The target is the long chain fatty acid-CoA synthetase Faa4p from Mycobacteriaceae.

Target sequence: MPMQPTLRRAQSLRSSRTHRKSFPTIGQSFDIEVTRETSGWLIRIPEIGGVTRARHRATVELAAREYIAERTGIPIGYIAIFVARETG

Starting minibinder sequence: GPPLSEEELEELAELYRQYGRPLFVITEDGNERIFVRPMEDGRHIFVRVVYADGSTRDYTVPLQ

Predicted starting complex, target first:
Amino acid sequence: MPMQPTLRRAQSLRSSRTHRKSFPTIGQSFDIEVTRETSGWLIRIPEIGGVTRARHRATVELAAREYIAERTGIPIGYIAIFVARETG
Amino acid sequence: GPPLSEEELEELAELYRQYGRPLFVITEDGNERIFVRPMEDGRHIFVRVVYADGSTRDYTVPLQ
Repeated sequence: MPMQPTLRRAQSLRSSRTHRKSFPTIGQSFDIEVTRETSGWLIRIPEIGGVTRARHRATVELAAREYIAERTGIPIGYIAIFVARETG
Repeated sequence: GPPLSEEELEELAELYRQYGRPLFVITEDGNERIFVRPMEDGRHIFVRVVYADGSTRDYTVPLQ
């Protein structure tokens, strides 16, 4: 059985309050590249070779997370988006 | 928000080496979200902490 990694900040906080362990939540981050189009935003997700779109910049990350969840089976709450490049 | 210590940054580098791909971490108290991803040089990771108020701190950490 492999050892689970432990984040030191969580360990440090636990050590000062010593008791109920609390493991940090670890999830998967996906880089996206976003490009402004005439009527929306093109979203590229290189790691999975994915392409999707959102009408508004404010919904780009949600659209990406929904797309990734559908393509990978990862629960959406364990997916975070890092916007690695934005053009437009 | 409070900066990550050198020890915590070293732990994140170790976590990245074990995990083997970009990850994010929500800290024990739920107040911080930490993004960890490789830099293009293959010798460092980029770490961004996002605090509850939306502010951020960025770090570059050697992978060794």

All structures are computed, and each effect comes from comparing predicted interfaces rather than from measurement.

The first design carries T27P, in a binder loop where threonine only grazes target R9. The predicted effect is strongly positive, and this design becomes the parent. Proline rests against target K21 and F23, so it probably helps by adding nonpolar contact and stiffening the loop.

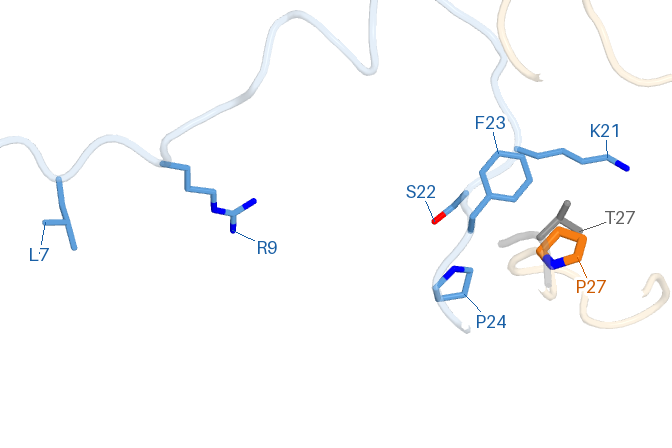
T27P, with the old side chain in gray, the new one in orange and target residues, including R9, K21 and F23, in blue. These views use one predicted model apiece and draw its polar contacts as dashes; the description keeps to bonds found in a majority of the models.

E7W and Y19K alter the binder's first helix, where E7 brushes target R20 and Y19 lies against target I26. Together they have a large negative predicted effect, and the parent stays. Tryptophan scarcely reaches target H19, lysine has no stable partner, and binder F24 loses target Q28, Y78 and I79. Loss of the tyrosine's packing may be responsible, though neither substitution is tested alone.

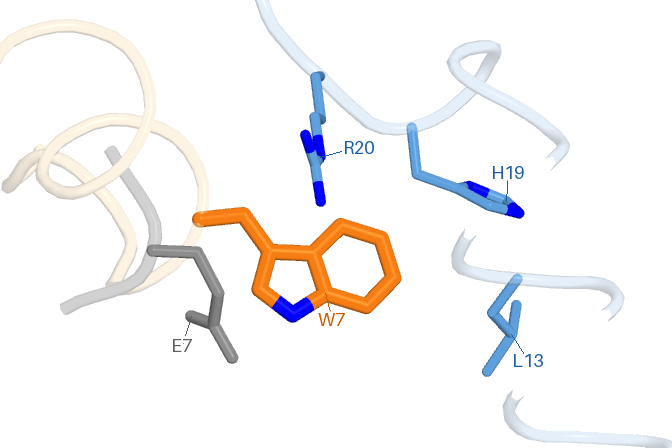
E7W with target L13, H19 and R20.

E7R replaces the same glutamate near target R20, and is paired with F24M in the binder's first strand. F24 forms a backbone hydrogen bond with target G27 and nestles among G27, Q28, Y78, I79 and A80. The predicted effect is positive, and both substitutions enter the parent. Arginine makes no lasting contact, while methionine keeps the backbone bond but packs only against target A80. Binder F35 and F46 also lose target A80 and F82, respectively. The contacts do not explain the gain.

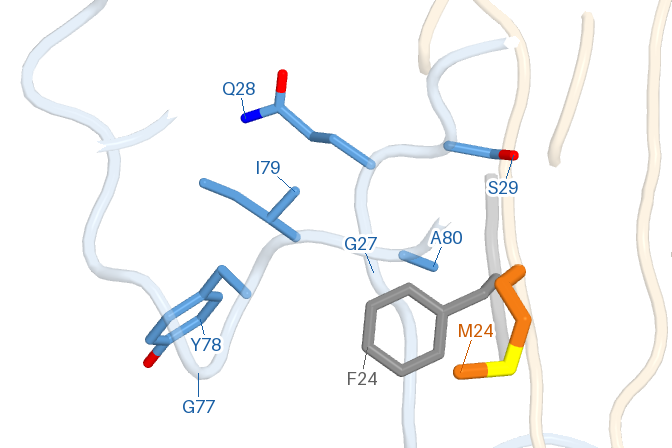
F24M with target G27, Q28, Y78, I79 and A80.

L15I changes a binder helix residue that leans on target F23. The predicted effect is neutral, so the parent is retained. Isoleucine meets the same ring, which suggests that either aliphatic shape fits, although binder R21 loses its hydrogen bond to target Q28.

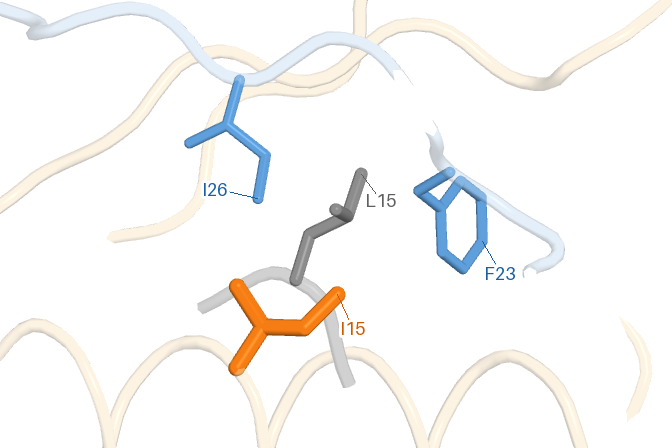
L15I with target F23 and I26.

F35R and R37G lie in the binder's second strand. F35 contacts target I81 and F82, while R37 lies against F82 and forms a salt bridge with target D31. The prediction is strongly negative, and the pair is dropped. The binder can no longer be placed with confidence, plausibly because both an aromatic ring and a complementary charge are gone.

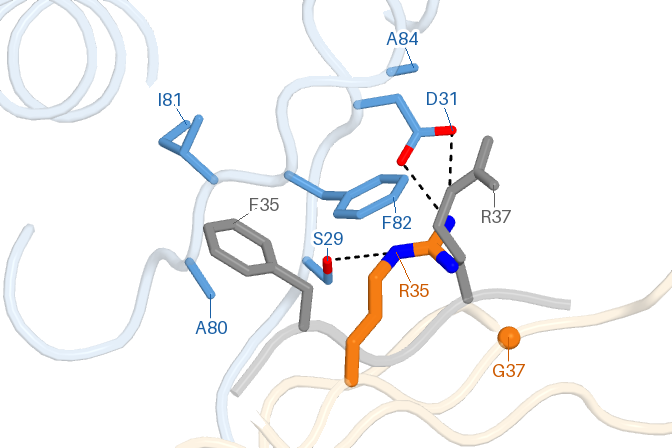
F35R and R37G with target D31, I81 and F82.

P22T and L23Y sit at the entrance to the binder's first strand. P22 touches target S29 and shares a backbone hydrogen bond with it, and L23 contacts target I26. A large negative predicted effect leaves the parent in place. No reliable pose emerges, so disturbed pairing with the target strand is only a possible explanation.

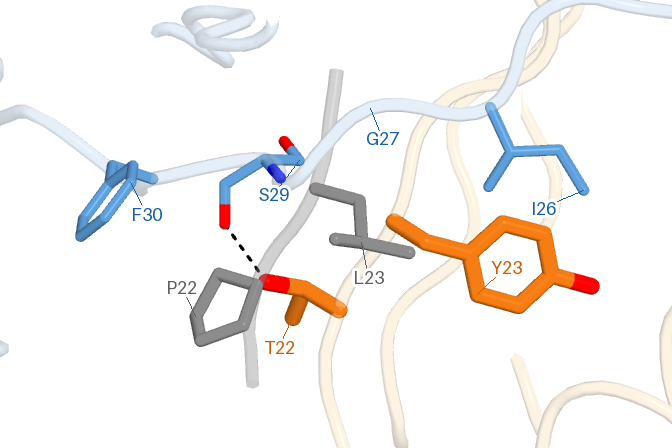
P22T and L23Y with target I26, G27, S29 and F30.

L23F alone replaces the binder leucine that rests on target I26. Its predicted effect is negative, and leucine stays. The binder shifts, the ring only skims target G27 and S29, and binder R21 loses its hydrogen bond to target Q28, although binder F46 gains target F82. The ring probably fits this space less well than leucine.

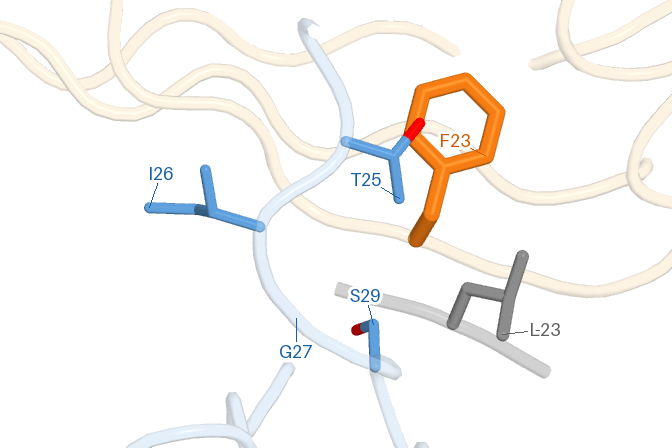
L23F with target T25, I26, G27 and S29.

L23F is next combined with R37P, changing the binder residues that meet target I26 and target D31 and F82, respectively. Here the predicted effect is strongly negative, and neither is kept. The binding arrangement is uncertain. Since L23F alone costs less, proline likely adds harm by removing the salt bridge or distorting the strand.

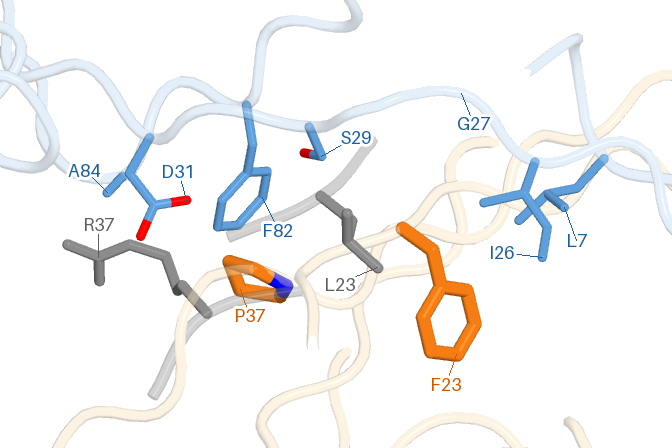
L23F and R37P with target I26, D31 and F82.

E8D and Y19L affect binder helix residues that contact target F23 and I26, respectively. The prediction is essentially unchanged, as is the parent. Both smaller side chains keep only marginal contact, binder L23 loses target I26, and binder R21 loses its hydrogen bond to target Q28. New contacts from binder E28 to target S22 and binder F46 to target F82 may compensate.

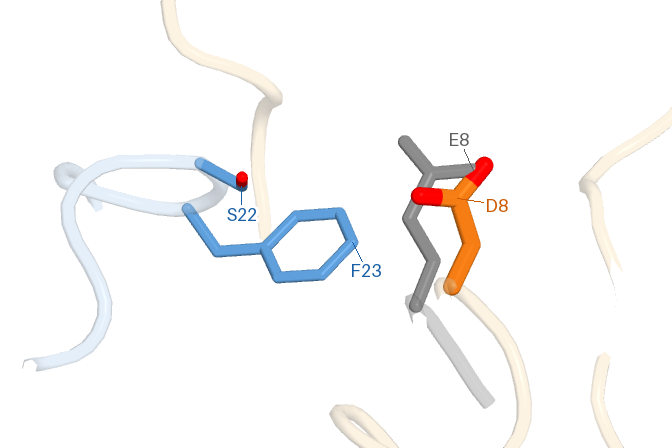
E8D with target S22 and F23.

L12V changes a binder helix residue lying on target F23, and R21K changes the loop that follows. R21 lies along target Q28, hydrogen bonds to it and to the S29 backbone, and forms a salt bridge with target E47. The pair has a large negative predicted effect and is set aside. In a shifted pose, valine has no steady partner and lysine retains only the Q28 packing. Lysine probably cannot reproduce arginine's spread of hydrogen bonds, but the shorter valine may contribute too.

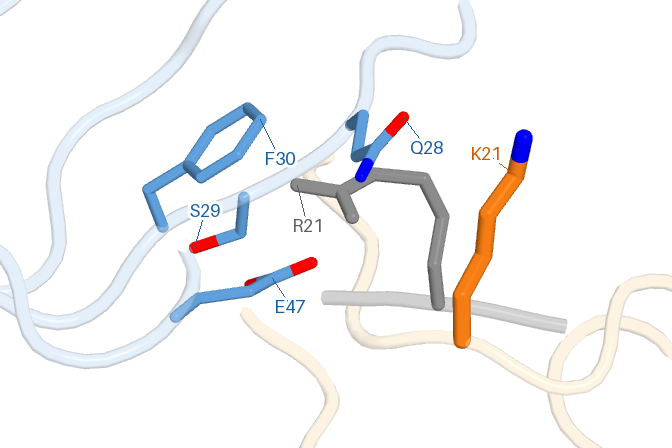
R21K with target Q28, S29, F30 and E47.

M24F restores phenylalanine to the binder's first strand, alongside R33I in the second. M24 has the backbone bond to target G27 and touches A80, whereas R33 has no consistent target contact. The predicted effect is strongly positive, making this the new parent. The pose shifts, F24 again fits among target G27, Q28 and Y78 to A80, and I33 just reaches A80. Binder Y19, F35 and F46 gain target Q28, A80 and F82, respectively, while binder L23 and I26 lose their packing with target I26 and T25. Broader aromatic packing is a plausible cause, but F24 was earlier removed in a design that improved, so R33I may matter as well.

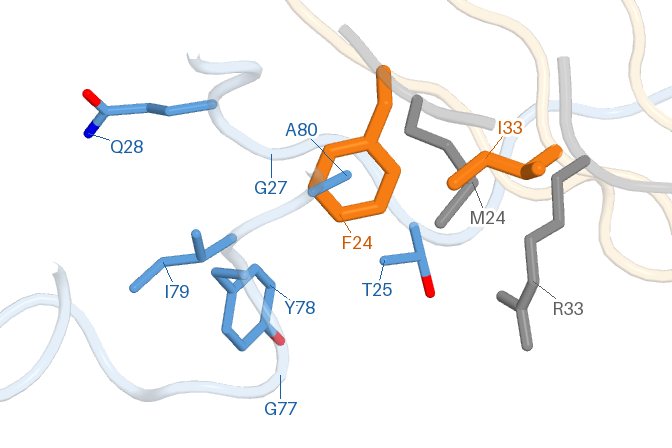
M24F and R33I with target G27, Q28, Y78, I79 and A80.

F24H changes the binder ring lying between target G27 and Q28 and the Y78 to A80 stretch. The effect is predicted to be negative, so phenylalanine remains. Histidine preserves most contacts and trades packing against target Q28 for a hydrogen bond to its backbone. That bond may not repay the cost of burying a more polar ring.

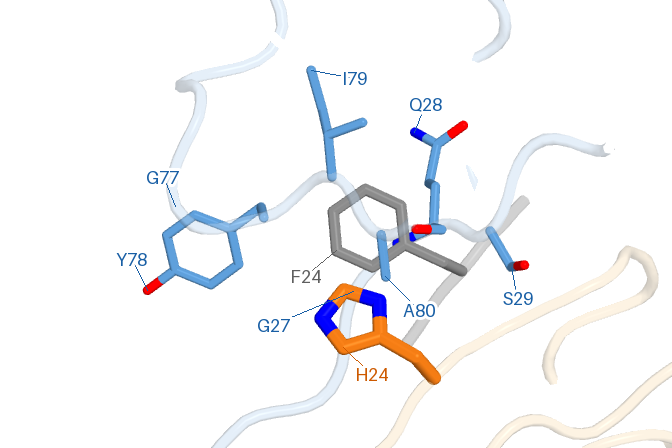
F24H with target G27, Q28, Y78, I79 and A80.

I33L alters the binder strand residue that lightly touches target A80. With a neutral predicted effect, it is not carried forward. Leucine contacts target M3, Q4 and L7, and binder F24 and I26 also reach L7. These contacts near the target's N terminus appear to add little.

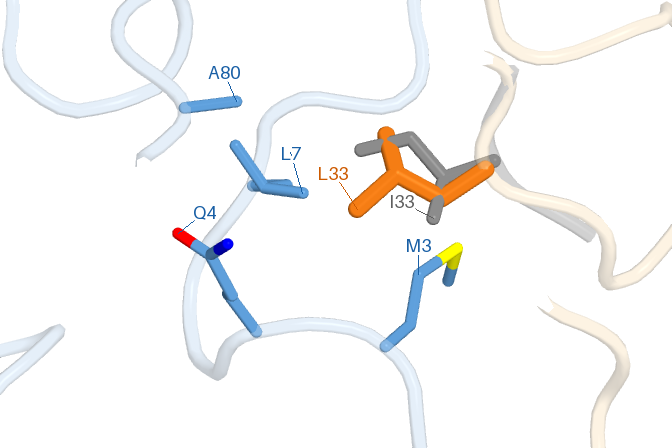
I33L, with the old binder laid onto the new pose, beside target M3, Q4, L7 and A80.

F35L replaces the binder's second-strand ring that covers target A80, I81 and F82. The predicted effect is large and negative, and the parent stands. Leucine only brushes target S29, A80 and F82. The binder moves, gaining contacts with target F23 and I26, while its Y19 and R48 lose target Q28 and F82, respectively. This patch seems to need a broad aromatic face as well as hydrophobicity.

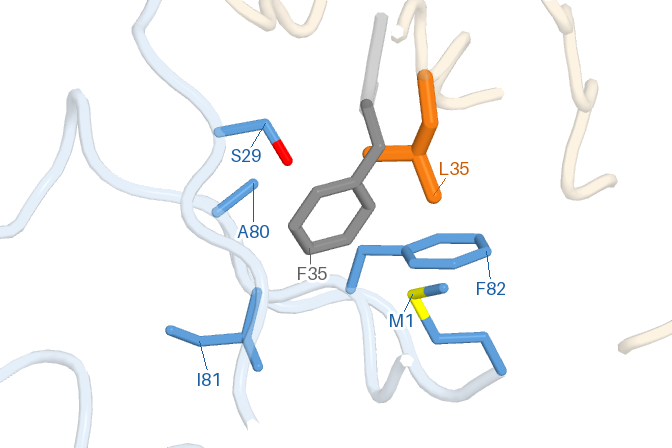
F35L with target S29, A80, I81 and F82.

P22L changes the binder loop residue that touches target S29 and pairs with its backbone. The prediction is negative, and proline is retained. Leucine keeps both interactions, but the pose shifts: binder Y19 loses target Q28, while binder I26 and F35 gain packing with target T25 and S29. Proline's rigidity may help position the adjoining strand.

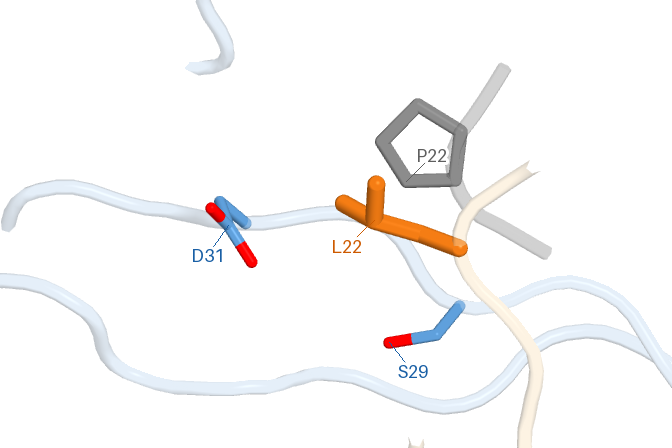
P22L with target S29 and D31.

A13L enlarges a binder helix residue that has no regular contact with the target. No appreciable effect is predicted, and the parent is kept. The pose shifts and binder Y19 gains target G27, but leucine remains off the interface, which probably explains the tolerance.

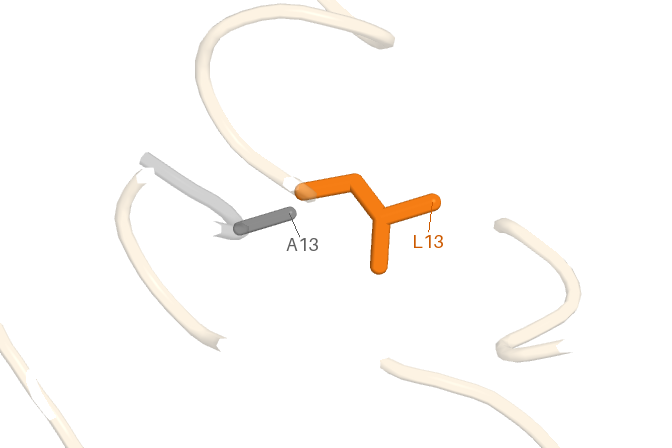
A13L, with no target residue close enough to be drawn.

The best design overall carries E7R, T27P and R33I, with F24 as in the starting sequence. The combined predicted effect is strongly positive, and the interface is modelled with confidence.

Final sequence: GPPLSERELEELAELYRQYGRPLFVIPEDGNEIIFVRPMEDGRHIFVRVVYADGSTRDYTVPLQ

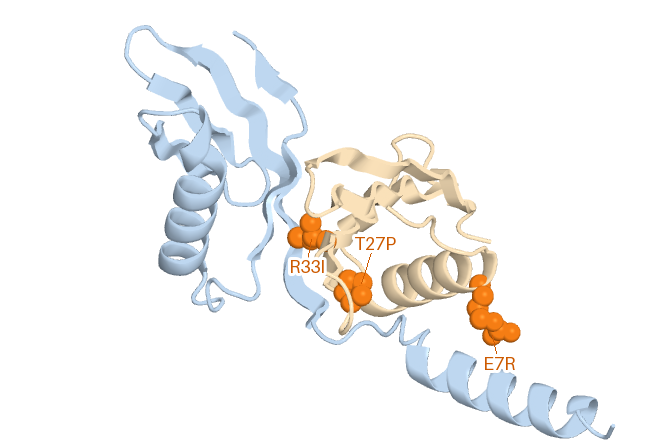
The final complex, with the target in pale blue, the binder in pale orange and the side chains of E7R, T27P and R33I as orange spheres.

The predictions favor a binder that runs alongside the target's strand and the loop before it, with backbone hydrogen bonds from binder P22, F24, I26 and E28 to target S29, G27, T25 and S22, respectively. They favor proline at binder positions 22 and 27, perhaps for its shape, since P27 has no clear target contact in the final complex. Phenylalanine is preferred to leucine at binder position 35, over target A80 to F82, and to histidine at position 24, beside target Y78 to A80, while the comparison with methionine there is unresolved. Binder F46 and R48 add cover for target F82, and the helix supplies L12, L15 and Y19 as hydrophobic partners for target F23 and I26.

Arginines at binder positions 21 and 37 suit target E47 and D31, although the evidence comes from paired substitutions. Binder positions 13, 15 and 33 tolerate the aliphatic exchanges tried. The predictions argue against an aromatic ring at binder position 23 and, less directly, against lysine at 19 or 21, arginine at 35, and glycine or proline at 37.